Engineer: What is the target?

Analyst: Threonylcarbamoyl-AMP synthase, an enzyme involved in tRNA modification. Every structure and outcome here is a computational prediction, not an assay result.

Engineer: The target sequence is MTPPAVSSGDDLAQAVDALRRGGVVAYPTEAVFGLGCDPHDHAAFARLFALKQRPPTQGVLLIGAEFAHVAPYIDLAATPASALERARASWPGPHTWIFPRAVDVPEWIAGGHAGIALRVTAHPPAAALCRAFGGALVSTSANRHGEPPARRSEDVQHAFPTGIDAILNGETGGLERPTPIRDAITGESVRS

The starting design, a 64-residue minibinder, is MRARFRYRWTRRNIERHFRAFVERHGLGPDPRELFRRFMREILGRPFADEDRELMEDLLEAVRR

Predicted starting complex, target first:
């Protein structure tokens, strides 16, 4: 079997080590390269958004490889069964859903919002990173505010000559536009 | 038991999620089977012998 489009085992191990030490990593997602960090490391989170030159006022996406990675962040008591079923039926896949957030979500992740944006990705290098890390990661496009997102690892290096602790090499999933975002309860599109 | 779960699952948030799961489905005639179902559907792993103490604690907690 041909290996997946992820980088060598050394690159994955280095990215995971960086995440566990509070670093910022770049990795390919369905459409573009993302920047990520441990969502529970406030200093790493602050560094990530300083690199982007953008305040995290619009809330944050958390990406995982399986439902159990993202489930801790959901207020299940506030989430209708049909909304949960609909979101889970789309996953793993290129679908982001906004759920009522669990009470113990870190304040910097919540960004003053009542909801939390979650995706369980099917994209092999991103999923491999989440599995190796053992949980959900912050995910945001790899670009400074107002600039086009990186689609290749060399684009990441050009946009961020310093400040990225590891780059997981690989290819994006080929989507031309960012993944859609919908509210899990209402089904309303927030971004198509 | 702590080493068996994904990071950011704490005893507190497991209990909160199990309470929500019980509210959604009801304990029914077999509460131990409901807990095993919770393990599979929410925690993403099968029940094992090491989980018996957690199960007993959580079933007792939801009866309060």
């Amino acid at each position: 079997m041909t290996p997946p489009a992820v980088s060598s085992g050394d690159d994955l191990a280095q990215a995971v080590d960086a995440l566990r030490r509070g670093g910022v990593v770049a990795y390919p997602t369905e459409a573009v390269f993302g920047l990520g960090c441990d969502p529970h490391d406030h200093a790493a989170f602050a560094r990530l958004f300083a690199l982007k030159q953008r305040p995290p006022t619009q809330g944050v996406l958390l990406i995982g490889a399986e439902f159990a990675h993202v489930a801790p962040y959901i207020d299940l008591a506030a989430t209708p069964a049909s909304a949960l079923e609909r979101a889970r039926a789309s996953w793993p896949g290129p679908h982001t859903w906004i759920f009522p957030r669990a009470v113990d979500v870190p304040e910097w992740i919540a960004g003053g919002h009542a909801g939390i944006a979650l995706r369980v990705t099917a994209h092999p290098p991103a999923a491999a990173l989440c599995r190796a890390f053992g949980g959900a990661l912050v995910s945001t496009s790899a670009n400074r505010h107002g600039e086009p997102p990186a689609r290749r690892s060399e684009d990441v290096q050009h946009a961020f000559p310093t400040g990225i602790d590891a780059i997981l090499n690989g290819e994006t999933g080929g989507l031309e536009r960012p993944t859609p975002i919908r509210d899990a309860i209402t089904g309303e599109s927030v971004r198509s | 038991m702590r080493a068996r779960f994904r990071y950011r699952w704490t005893r507190r948030n497991i209990e909160r999620h199990f309470r929500a799961f019980v509210e959604r489905h009801g304990l029914g005639p077999d509460p131990r089977e409901l807990f095993r179902r919770f393990m599979r559907e929410i925690l993403g792993r099968p029940f094992a012998d090491e989980d018996r103490e957690l199960m007993e604690d959580l079933l007792e907690a939801v009866r309060r």

Where does it sit?

Analyst: Mainly along the target's helices and loops from Glu66 to Arg88, flanked by Asp38, His40, Asp104 and Phe133. The binder uses chiefly its opening loop and first helix.

Engineer: Is Y7R in that loop predicted to be worth keeping?

Analyst: Yes, predicted binding improves, making this the best design so far. Tyr7 hydrogen-bonds to the target's Asp38 and rests on Phe133. Arg7 keeps the packing, forms a salt bridge with Asp38 and adds a backbone hydrogen bond to Gly134. These apparently outweigh the nearby positive charge of the target's Arg20.

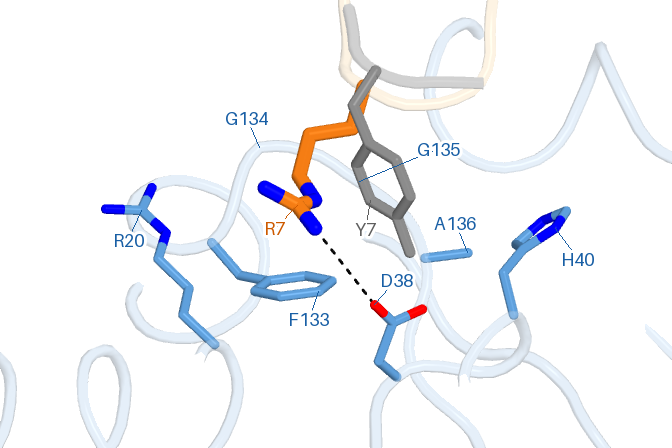
Y7R near Asp38, Phe133 and Gly134, with the old side chain gray, the new one orange and target residues blue. Only one of the repeated predictions is pictured each time, with dashes for its possible hydrogen bonds; the text follows the consensus of the predictions, so the two can differ.

Engineer: Would E53R, in the third helix, be a gain or a loss?

Analyst: A large predicted loss, so Glu53 stays. Neither residue makes steady target contact. Elsewhere, the binder's Trp9 loses its hydrogen bond to the target's Ala68 backbone and Arg7 leaves Phe133, while other contacts form. The effect seems indirect, its cause unclear.

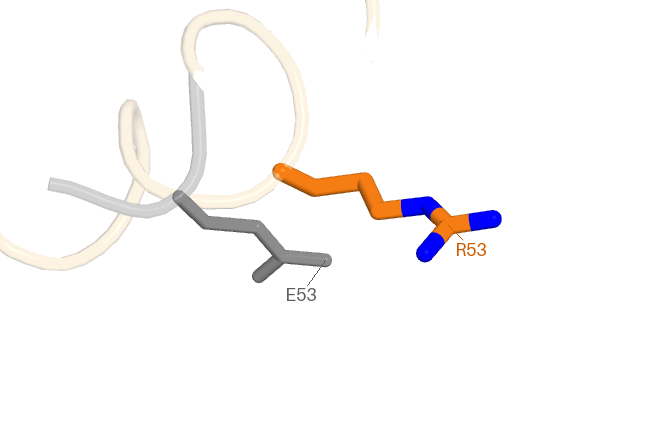
E53R, with no target residue close enough to draw.

Engineer: How does predicted affinity change with R6E/L59I?

Analyst: It rises, and both substitutions carry forward. In the opening loop, Glu6 trades Arg6's salt bridge with the target's Glu66 for a like-charge pairing, but hydrogen-bonds to His69 while still packing there. Position 59, in the third helix, has no steady target contact either way. Neither substitution can be credited alone.

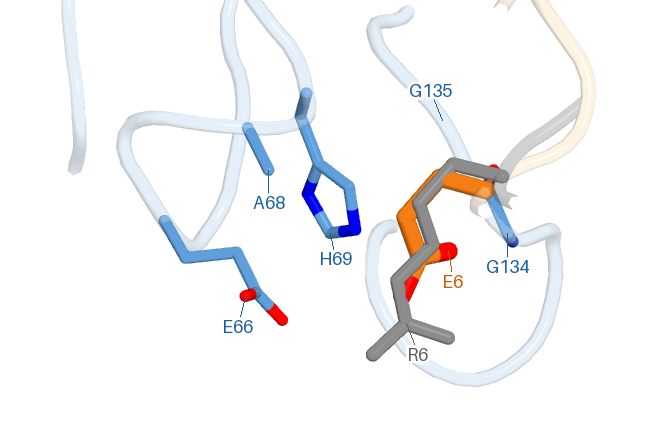
R6E beside the target's Glu66 and His69.

Engineer: What would you expect from E6A?

Analyst: Probably stronger binding, and this becomes the best design so far. Ala6 gives up the hydrogen bond but still touches the target's His69. Removing the negative charge beside Glu66 plausibly explains the gain.

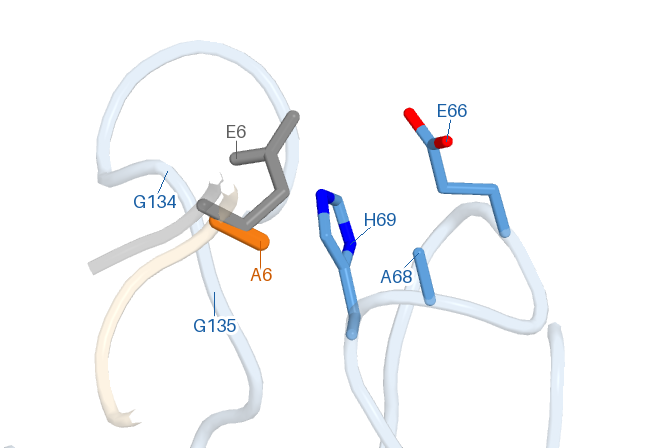
E6A beside the target's Glu66 and His69.

Engineer: Does R8M hurt predicted binding?

Analyst: Yes, badly, so it is dropped. The loop's Arg8 forms a salt bridge with the target's Asp38 and packs against His40. Methionine reaches His40, Pro72 and Tyr73 but offers Asp38 no polar partner, which extra packing apparently cannot replace.

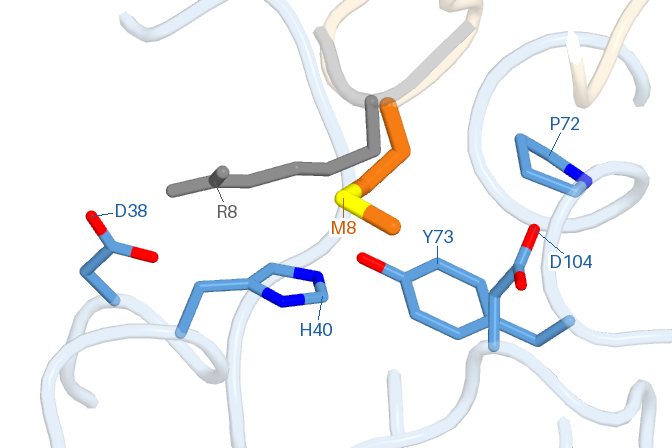
R8M among the target's Asp38, His40, Pro72 and Tyr73.

Engineer: Would E41F, in the second helix, be worth adopting?

Analyst: Not especially; predicted binding barely changes, and Glu41 stays. Both residues hydrogen-bond to the target's Arg88 through their own backbone, which probably makes the side chain matter little.

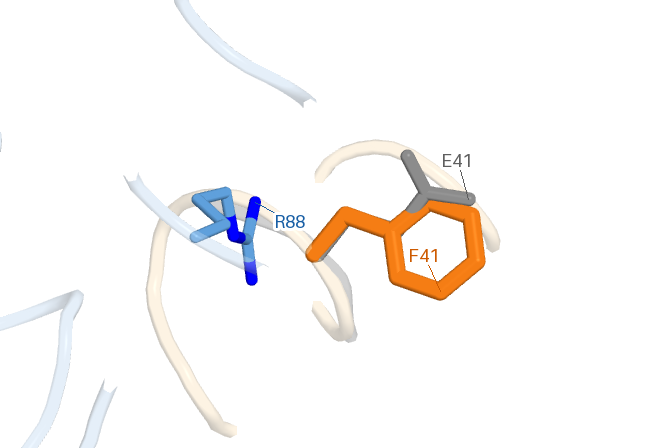
E41F near the target's Arg88.

Engineer: Is R16E/F21H, in the first helix, a gain or a loss?

Analyst: A predicted loss, and neither is kept. Glu16 forfeits Arg16's salt bridge with the target's Asp104, and His21 loses Phe21's faint touch on Leu76. An acid near Asp104 may be unfavorable, but the two effects cannot be separated.

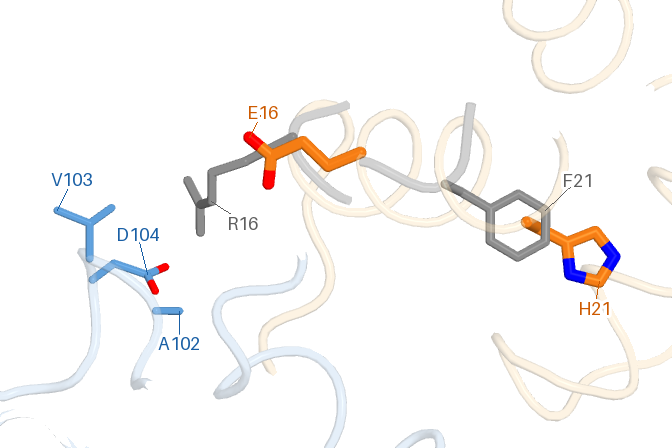
R16E/F21H, with the target's Ala102, Val103 and Asp104.

Engineer: What does A20E do to predicted affinity?

Analyst: It falls sharply, so the binder keeps Ala20. Both side chains lie against the target's Leu76 and Ala77, but with glutamate the binder's Arg24 stops packing on Leu76. A charge is probably costly on this nonpolar patch.

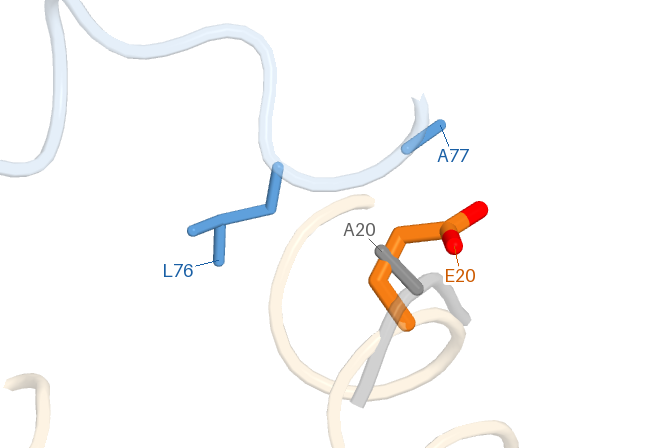
A20E against the target's Leu76 and Ala77.

Engineer: What should I expect from R7F?

Analyst: Much weaker binding, likely, so Arg7 stays. Phenylalanine keeps the packing on the target's Phe133 and Gly134 and the backbone hydrogen bond, and avoids repelling Arg20. Unlike arginine or tyrosine, though, it cannot bond to Asp38, which appears decisive.

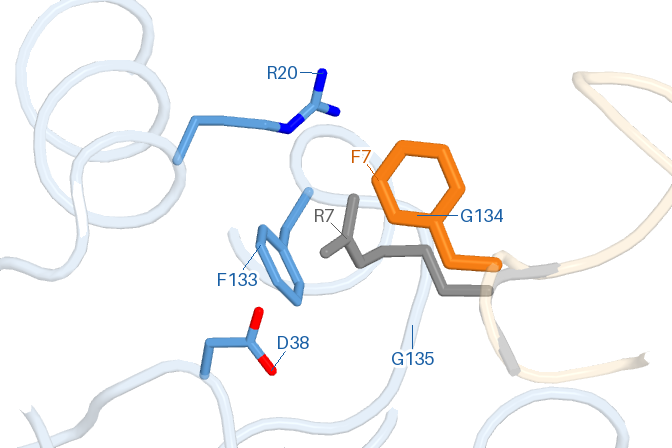
R7F near the target's Arg20, Asp38, Phe133 and Gly134.

Engineer: Does A20Y harm binding?

Analyst: Yes, in the prediction, and it is set aside. Tyrosine keeps alanine's packing and adds hydrogen bonds to the target's backbone at Leu76 and Thr79. However, the binder's Arg16 loses Asp104, and His17 loses Pro72 and its bond to Ile74. The bulky ring may displace the helix.

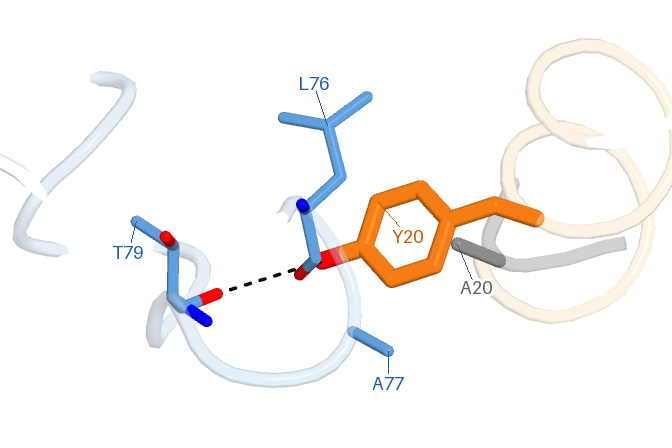
A20Y beside the target's Leu76, Ala77 and Thr79.

Engineer: Would N13I, in the first helix, be worth keeping?

Analyst: Not particularly; predicted binding is about the same, and Asn13 remains. In the best design so far, asparagine only grazes the target's Pro72 and Asp104. Isoleucine packs against both, and the binder's Arg8 gains contacts too, without evident benefit.

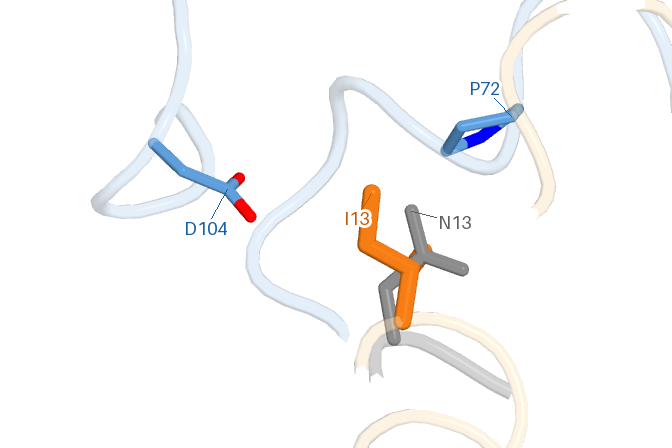
N13I near the target's Pro72 and Asp104.

Engineer: Would H17F/L43M be a gain or a loss?

Analyst: A heavy predicted loss, so both are discarded. The first helix's His17 hydrogen-bonds to the target's backbone at Ala71 and Ile74 and packs on Pro72 and Leu76. Phenylalanine touches all four but cannot make those bonds. That is the likelier cause, though Met43, in the second helix, may contribute despite just brushing Ala68, as Leu43 does.

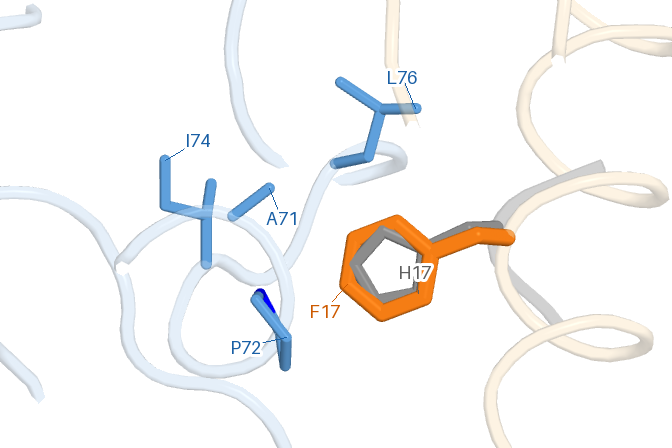
H17F among the target's Ala71, Pro72, Ile74 and Leu76.

Engineer: How does predicted affinity respond to A20G?

Analyst: It falls, and Ala20 stays. Without the methyl group, contact with the target's Leu76 and Ala77 nearly vanishes, and the binder's His17 loses Leu76 too. Glycine may also loosen the helix. Alanine seems to fill this spot without crowding it.

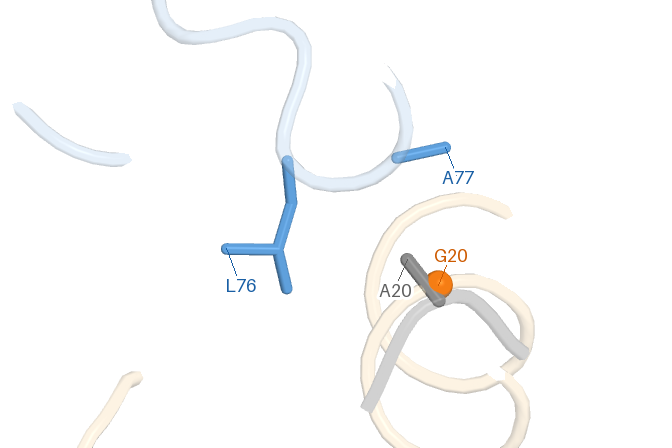
A20G beside the target's Leu76 and Ala77.

Engineer: What would you expect with E41A?

Analyst: Roughly unchanged binding, so it is not adopted. Alanine preserves the backbone hydrogen bond to the target's Arg88, again suggesting that glutamate's charge is dispensable.

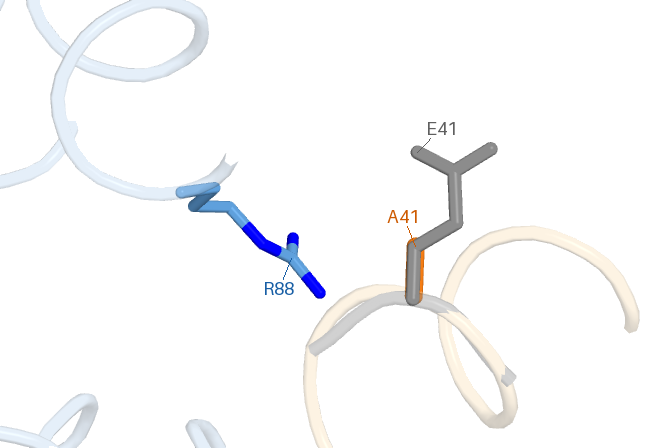
E41A near the target's Arg88.

Engineer: Does E41N/L43A hurt?

Analyst: Yes, predicted binding is far worse, and the pair is rejected. The variant has no reliable pose, so its contacts with the target's Arg88 and Ala68 cannot be judged. Since position 41 tolerates phenylalanine and alanine, suspicion falls on losing Leu43, which might support the binder's fold, but neither change is isolated.

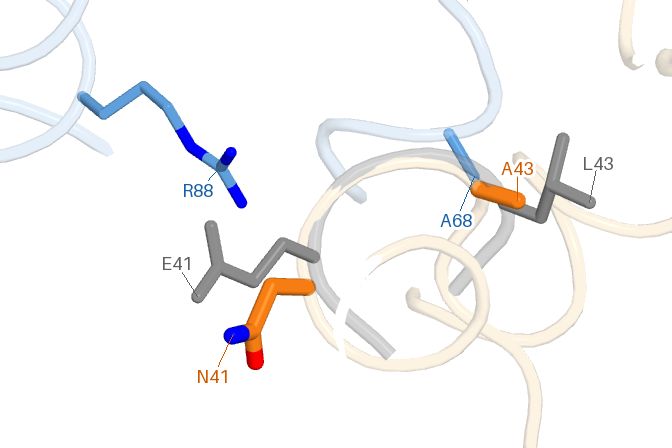
E41N/L43A laid onto the earlier design's pose, near the target's Ala68 and Arg88.

Engineer: Would G44V be worth adopting?

Analyst: No, predicted binding declines. Gly44, in the loop after the second helix, lightly touches the target's Glu66 and Ala68, whereas valine packs on Phe67 and Ala68. The added contact doesn't explain the decline; perhaps the loop needs a backbone shape that glycine allows.

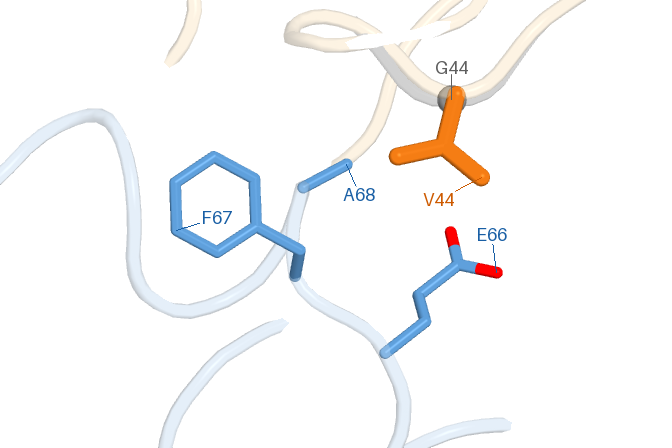
G44V beside the target's Glu66, Phe67 and Ala68.

Engineer: Is R8H/R16T a gain or a loss?

Analyst: Neither one, as predicted, so both arginines stay. His8 replaces the salt bridge to the target's Asp38 with a hydrogen bond and still packs on His40. Thr16 loses the bridge to Asp104. Unless the effects offset each other, a polar partner for Asp38 suffices and the Asp104 bridge is optional.

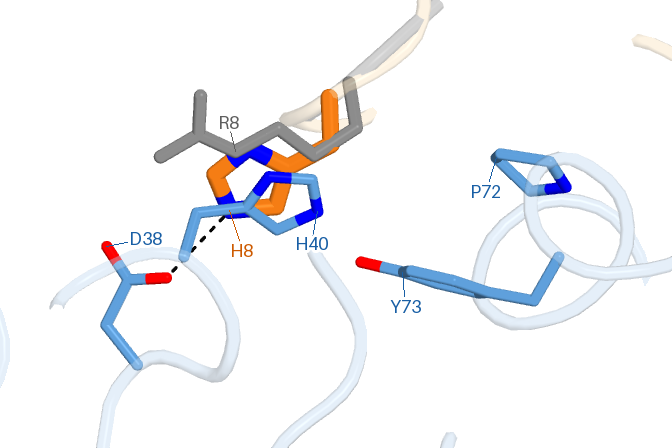
R8H near the target's Asp38 and His40.

Engineer: Which design is best overall?

Analyst: The one carrying R6A/Y7R/L59I, predicted to bind far better than the start, with a confidently modelled interface. Its sequence is MRARFARRWTRRNIERHFRAFVERHGLGPDPRELFRRFMREILGRPFADEDRELMEDLIEAVRR

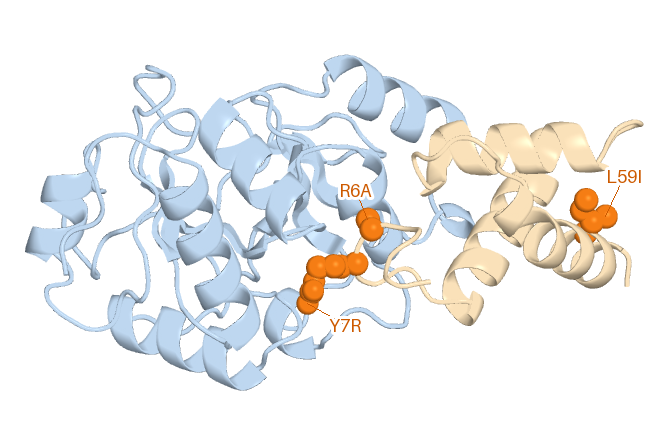
The final complex, with the target pale blue, the binder pale orange and side chains that differ from the start as orange spheres.

Engineer: What does this target want from a binder?

Analyst: The predictions favor polar partners for the target's Asp38 at binder positions 7 and 8: arginine at 7, and arginine or perhaps histidine at 8. They favor alanine over glutamate at 6, near Glu66, and alanine at 20 against Leu76 and Ala77. His17 appears valuable for bonding to the target's backbone. The binder's Trp9 and Arg24 also bond to that backbone and pack alongside it, though neither is varied. Positions 13 and 41 look tolerant.

They disfavor nonpolar side chains at 7 and 8, glutamate, tyrosine or glycine at 20, valine at 44 and arginine at 53. Phe17, Glu16, His21 and changes to Leu43 are suspect, but appear only in pairs. Extra packing alone is a poor guide, especially when it costs a polar bond.